Client: What is the target?

Consultant: A protein from an unclassified Mesotoga that contains a type I restriction-modification DNA specificity domain.

Target sequence: MRITERKLEEIADVIIGINEARGKKTGEFTYHIVNPADLDDSNDFDRLEPVNLETEVGDHNLVHRDDLLIKRVSPNFVTLVTGEVSNVVVSSNMLIIRCHQSVVPVFLAGYLELRGLEALKHYTERGMTMHSVSKKELNEFLIPLPDLKTQEILGELWFLNKQKRDLLSRLSEKESDHIKSIYIRALSEGRGR

Client: And where does this minibinder sit on it?

Starting binder: GDEEAKKLIEDLENALILVALDDEADEKDYKVYEKIKKELISKIRNGEFDLKNEKIKSLLKDFLIILAAIDSPEAKKLYDELKDAIKDAEDD

Predicted structure:
């Protein structure tokens, strides 16, 4: 298997999020805004906070299916947009990565989550300090690309693993809540003294 | 209270990132950044946020850590201003 290293700018568009503070008061164009805290594996964009902007956002700057959304300031993370979206924008603390035809989006999402974001943070040997991601740094970052078939296989493995991790996390929370509830009920009779 | 502080810090962080990281900000972006910064600093100095509240303390501490991680003149300046404002408000 041959792996070719390509700059991200050669294989994707990196798009800066909007400055929502400019439209906060008087804007007539309504969008749903994605902030880092809003994202989970459900991609439920309909529940996002509305934002009103003074200028219309062009289609290029809207979120599309198969876009990657990356949080710019540590802790960094990446989310793959898997469903249909309409009138969704990202905040300036996020970037959109829109893959060209040579890259399978789910592969790139997996790579960035598992290795790429960490590699980017430590690329220059700047020590242990948490890192912010500029558009320029991301555009210049080298992505190891196998052939498309391999990208599809690795992407599918990552996606299924991500779903499994999310289910296990929810189960862990439910188990913790269960025992907490038991302790609270068992001990509540003496608590209000 | 703490929801207001969280929202203002998020707005300021987003505005800072735009002016600090990509050299694509315009004059209006800088004016928005300065307005939000002034509002946060003023509210801290005026005691509008309870600095003994653990949620507010955590929000401000986390924001200072983020500012220290951003390698820009704007982030360094905001770090110093915010730190001074918190200290001044605590000394009252």
């Amino acid at each position: 298997m041959r792996i070719t290293e390509r700059k991200l700018e050669e294989i994707a568009d990196v798009i800066i999020g909007i400055n929502e503070a400019r439209g906060k008061k008087t804007g007539e164009f309504t969008y749903h805004i994605v902030n880092p805290a809003d994202l989970d594996d459900s991609n439920d964009f309909d529940r996002l906070e509305p934002v009103n902007l003074e200028t219309e956002v062009g289609d290029h700057n809207l979120v599309h299916r198969d876009d990657l959304l990356i949080k710019r300031v540590s802790p960094n993370f990446v989310t793959l947009v898997t469903g249909e979206v309409s009138n969704v924008v990202v905040s300036s603390n996020m970037l959109i990565i829109r893959c060209h035809q040579s890259v399978v989006p789910v592969f790139l999402a997996g790579y960035l989550e598992l290795r790429g974001l960490e590699a980017l943070k430590h690329y220059t040997e700047r020590g242990m300090t948490m890192h912010s991601v500029s558009k320029k740094e991301l555009n210049e970052f080298l992505i190891p690309l196998p052939d498309l078939k391999t990208q599809e296989i690795l992407g599918e493995l990552w996606f299924l693993n991500k779903q499994k991790r999310d289910l296990l996390s929810r189960l862990s929370e439910k188990e913790s809540d269960h025992i907490k509830s038991i302790y609270i009920r068992a001990l509540s009779e003496g608590r209000g003294r | 209270g703490d929801e207001e502080a969280k929202k203002l810090i998020e707005d300021l962080e987003n505005a800072l990132i735009l002016v600090a990281l990509d050299d694509e900000a315009d004059e209006k972006d800088y004016k928005v950044y300065e307005k939000i910064k002034k509002e946060l600093i003023s509210k801290i100095r005026n005691g509008e946020f309870d600095l003994k509240n653990e949620k507010i303390k955590s929000l401000l501490k986390d924001f200072l850590i983020i500012l220290a991680a951003i390698d820009s003149p704007e982030a360094k300046k905001l770090y110093d201003e915010l730190k001074d404002a918190i200290k001044d408000a605590e000394d009252d």

Consultant: Mostly on loops, around target N19 to K25, R72, S91 to N93 and T129 to S134, with I16 on a strand and K135 in a helix. All structures and outcomes here are computed, not measured, with each effect drawn from comparing predicted interfaces. Every trial makes swaps in the reference, the best binder so far.

Client: Does D22E with A68L gain or lose predicted affinity?

Consultant: It loses heavily. The binder's loop residue D22 pairs with target R72, lies against I16 and hydrogen-bonds to the K135 backbone, while binder A68 has no steady contact. The variant cannot be placed reliably, so either swap could be responsible.

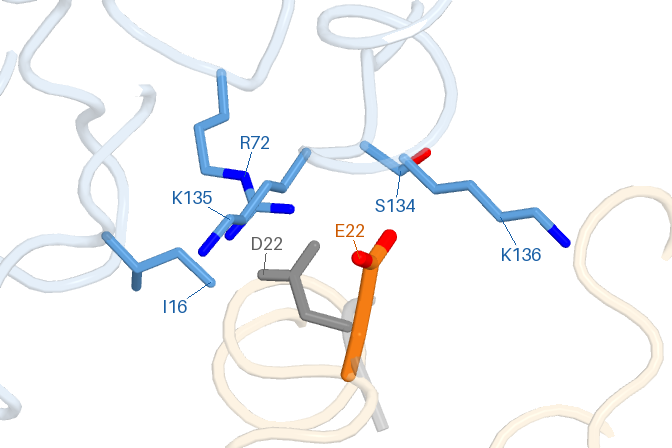
D22E near target I16, R72 and K135, with the old side chain gray, the new one orange and target residues blue. In every panel, a dashed line is a polar contact in that particular model; the discussion ignores those that don't recur across predictions.

Client: Is K7E with D29W predicted to bind worse?

Consultant: Yes, far worse, with no dependable pose. Binder K7 sits near the like-charged target K24, but D29, in helix 2, hydrogen-bonds to target N19 and forms a salt bridge with R22. Tryptophan cannot supply that charge, a plausible cause.

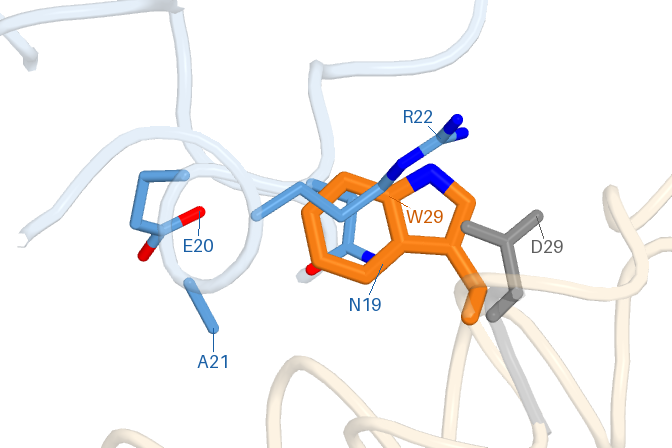
D29W laid onto the earlier pose, beside target N19 and R22.

Client: Suppose I say D11Q, E13M, A15V and D71Y would impair recognition. True?

Consultant: True, severely, in the prediction. The swaps remove binder D11's charge pairing with target K24 and E13's hydrogen bond to target N93. Binder A15 and D71 contribute little contact. Without a trustworthy pose, the blame cannot be divided.

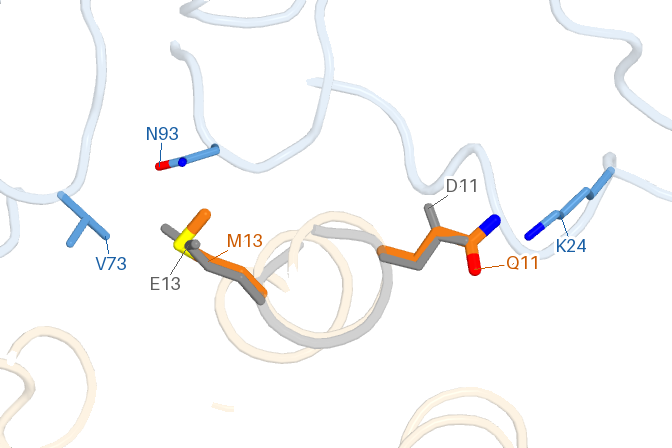
E13M and D11Q laid onto the earlier pose, near target K24 and N93.

Client: Do D22E, I36L and I65V leave binding unchanged?

Consultant: No, predicted binding goes up, and this becomes the reference. Binder E22 keeps the aspartate's bonds and also rests against target R72 and K135, perhaps through its longer reach. Binder L36 and V65 only graze the target. No swap earns sole credit, but A68L now looks the likelier culprit in the first trial.

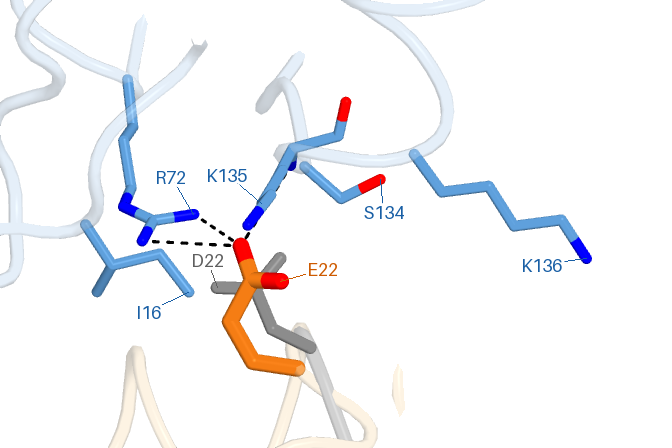
D22E among target I16, R72 and K135.

Client: Are N14Q, E22W, V65W and A69E likely to gain or lose affinity?

Consultant: Likely to lose a great deal, and no clear pose emerges. Binder N14 has a backbone hydrogen bond with target S92, and V65 and A69 lie by target M130. Losing binder E22's salt bridge while adding bulky rings may be too much.

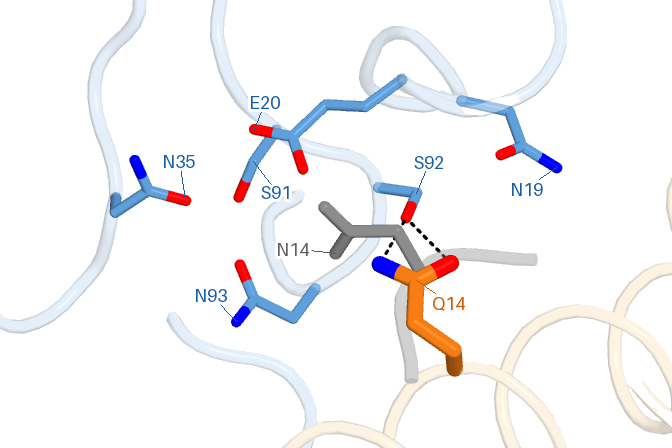
N14Q near target E20, S91 and S92.

Client: Does N14S alone gain or lose affinity?

Consultant: Neither; predicted affinity is about the same, so the reference stays. Serine keeps the backbone hydrogen bond with target S92, which suggests that this bond does not need asparagine.

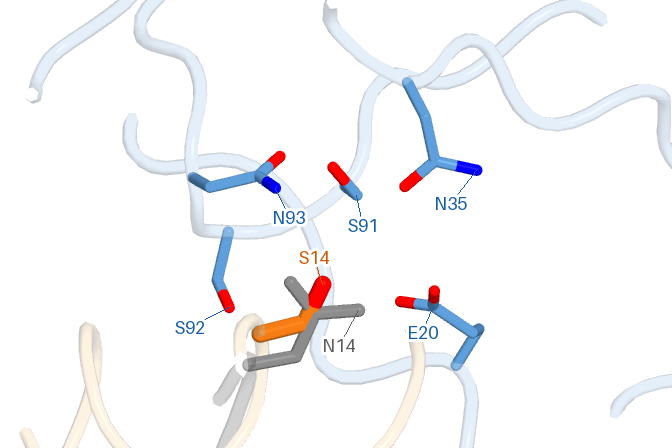
N14S beside target S91, S92 and N93.

Client: Is L21Y worse at binding?

Consultant: Yes, predicted to be far worse, with no reliable placement. Binder L21, in helix 1, only brushes target R72 and S132 to S134. Light contact need not mean spare room, and tyrosine may be too large here.

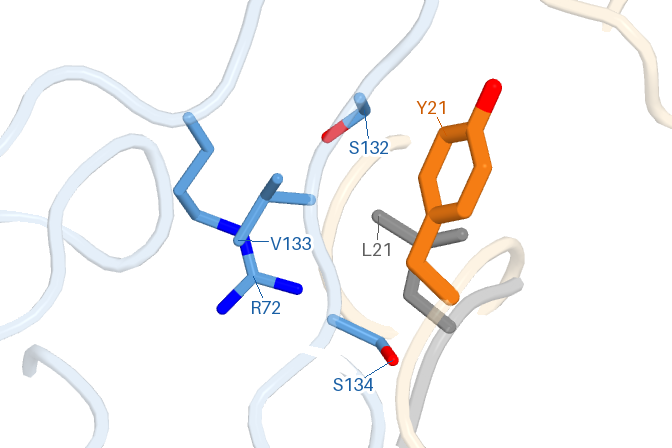
L21Y near target R72 and S132 to S134.

Client: D11P with A15R would impair recognition: true?

Consultant: True, predicted recognition collapses and the pose is uncertain. Binder D11 rests on target A21, and A15 skims target N19 and S92. Proline could disturb helix 1, and arginine could crowd the interface.

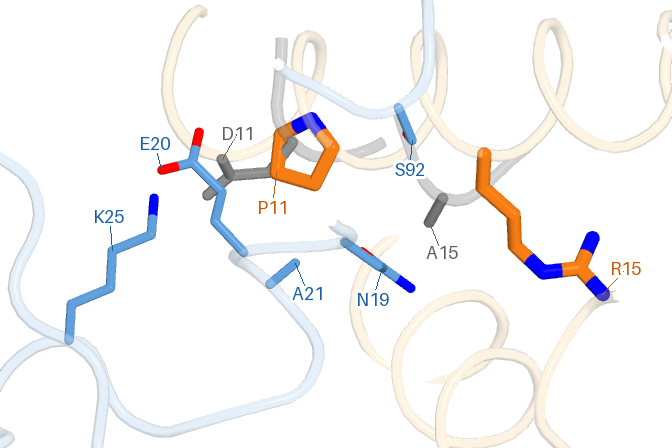
D11P and A15R laid onto the earlier pose, near target N19, A21 and S92.

Client: Does K7M with E22R leave binding unchanged?

Consultant: No, predicted binding drops sharply, without a settled pose. Binder K7 has no steady contact now. E22R replaces target R72's acidic partner with a positive charge, so repulsion is a reasonable guess.

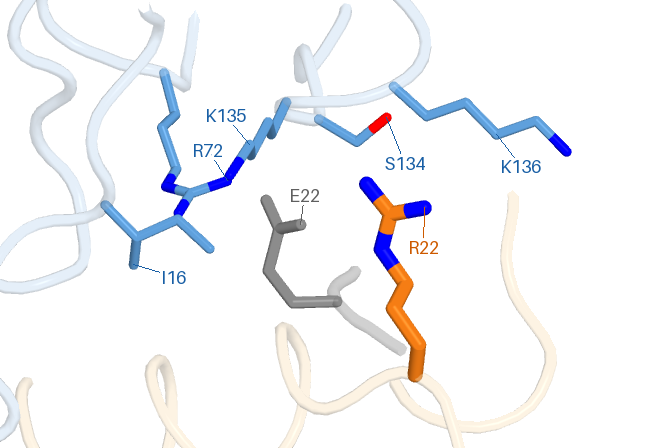
E22R laid onto the earlier pose, by target R72 and K135.

Client: Would you expect L21N, E24D and V32Y to gain or lose affinity?

Consultant: To lose it, despite new bonds. Binder N21 hydrogen-bonds to target S132, and Y32 to the target A21 backbone. Binder D24 trades the salt bridge with target K135 for one with R72 and a bond to the K135 backbone. Meanwhile binder E22 loses packing against target I16 and R72, and binder E13 its bond to target N93. Those losses may outweigh the gains.

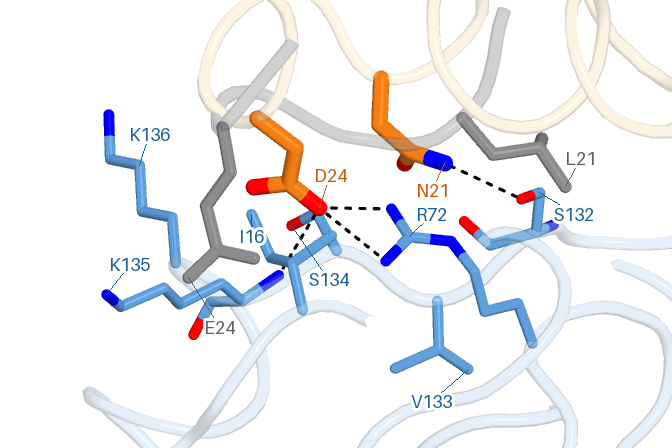
E24D and L21N near target R72, S132 and K135, with the old binder laid onto the new pose.

Client: Does N14S with K28E gain or lose affinity?

Consultant: It gains predicted affinity and becomes the reference. Binder position 28 still lies against target R22, but no longer brings a like charge. Since N14S alone was neutral, relief of that repulsion is the likely explanation.

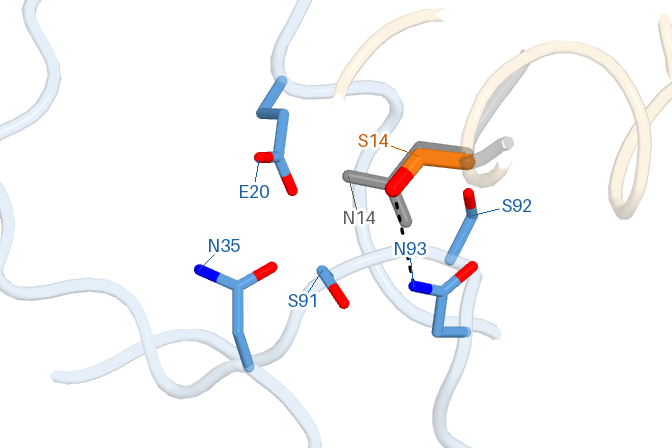
N14S near target E20, S91 and S92.

Client: Is the variant with E24R, D29P, I70M and D71N a worse binder?

Consultant: Yes, much worse by prediction, and its position is unresolved. It gives up the acids that pair with target K135 and R22, and puts proline in helix 2. Those seem likelier causes than swaps at binder 70 and 71, which hardly reach the target.

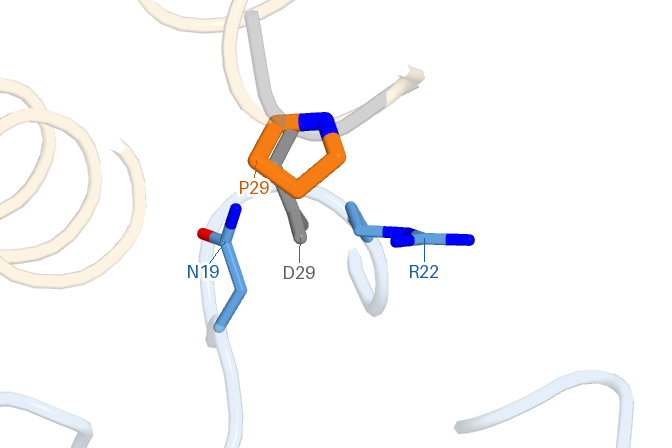
D29P laid onto the earlier pose, beside target N19 and R22.

Client: Is it true that E24S with L36M would impair recognition?

Consultant: True, greatly, according to the prediction, which finds no convincing pose. Binder E24 lies on target I16 and pairs with K135, whereas binder L36 just grazes target A21. Serine's lack of charge and reach is the stronger suspect.

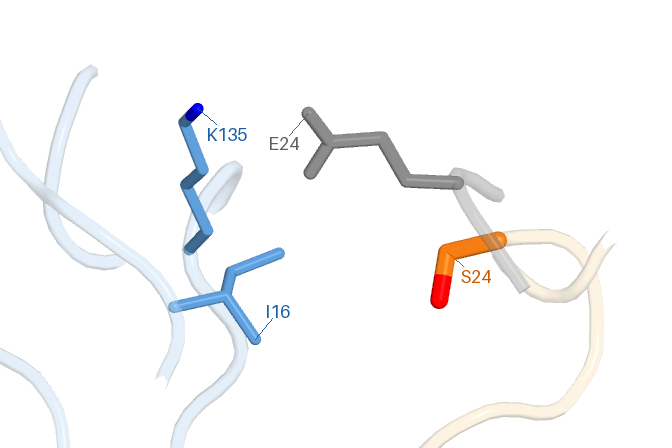
E24S laid onto the earlier pose, near target I16 and K135.

Client: Do E10Q, E13D, I17T and V65H leave binding unchanged?

Consultant: No, predicted binding rises, and all are carried forward. Binder D13 adds a hydrogen bond to target N93, where E13 was only touching it, and T17 keeps isoleucine's contacts with target R72 and N93. Binder Q10 and H65 make no steady contact. The new bond may help, though nothing isolates it.

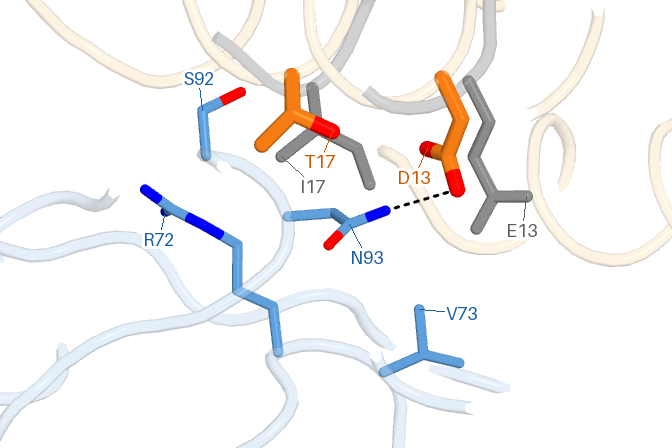
I17T and E13D by target R72 and N93.

Client: Is A69L likely to gain or lose affinity?

Consultant: Likely to gain, making it the reference. This helix 3 position keeps its backbone hydrogen bond with target S132, while its packing moves from target M130 to T129. The larger nonpolar side chain probably fits that loop more fully.

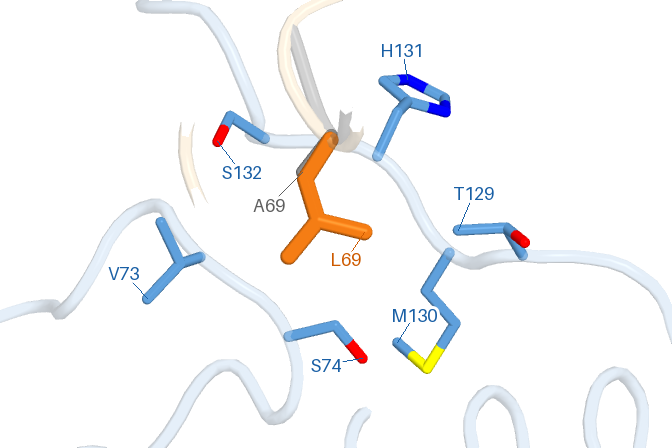
A69L beside target T129, M130 and S132.

Client: Does E22D with D29N gain or lose affinity?

Consultant: It loses much of its predicted affinity, and the pose shifts. Binder D22 retains only contact with target I16, and N29 loses the bonds to target N19 and R22. Aspartate at 22 made its bonds in the starting binder, so shortening alone may not explain this; neutralizing position 29 could matter too.

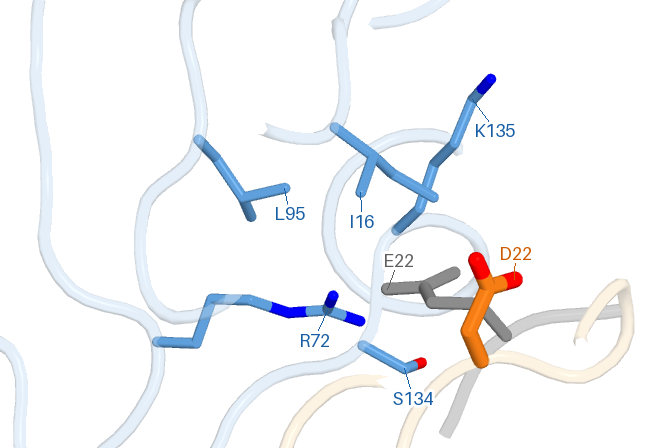
E22D near target I16, R72 and K135.

Client: Is L21F with E22A worse at binding?

Consultant: Yes, far worse in the prediction. Binder F21 contacts target R72 and S134 instead of S132, and A22 loses all of glutamate's steady contacts. Binder E24's bridge to target K135 and L69's bond to target S132 also disappear. Both the ring and the missing acid could contribute.

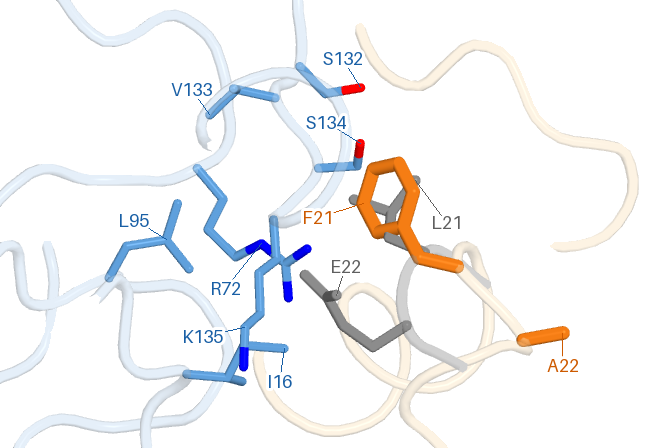
L21F and E22A near target R72, S132, S134 and K135.

Client: Which design is best overall?

Consultant: The A69L reference, which also carries E10Q, E13D, N14S, I17T, D22E, K28E, I36L and V65H. It is predicted to bind far better than the start, with a confidently modelled interface.

Final binder: GDEEAKKLIQDLDSALTLVALEDEADEEDYKVYEKLKKELISKIRNGEFDLKNEKIKSLLKDFLHILALIDSPEAKKLYDELKDAIKDAEDD

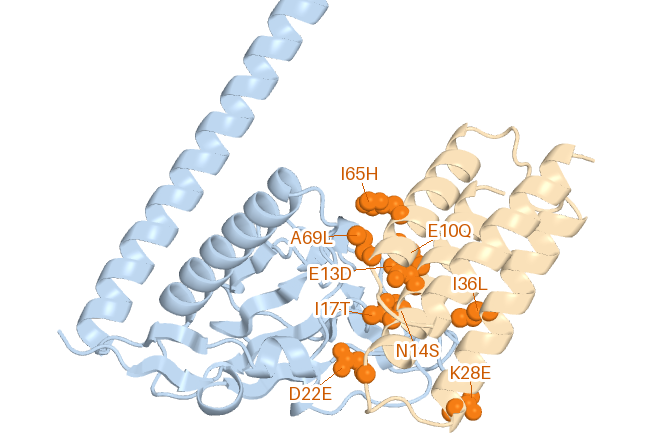
The whole final complex, with the target pale blue, the binder pale orange and side chains that differ from the start as orange spheres.

Client: So what does this target want from a binder?

Consultant: The predictions favor acids facing its positive residues: binder E22 for target R72, E24 for K135, and D26 and D29 for R22, with glutamate rather than lysine at binder 28. Along helix 1 they accommodate small polar side chains, D13 and T17 by target N93 and S14 by target E20, S91 and S92. They favor leucine at binder 21 and 69, against the target's T129 to S132 loop.

They disfavor aromatic rings at binder 21, removing or reversing the charge at 22, 24 or 29, and proline in the contacting helices, though most of that evidence comes from combined swaps.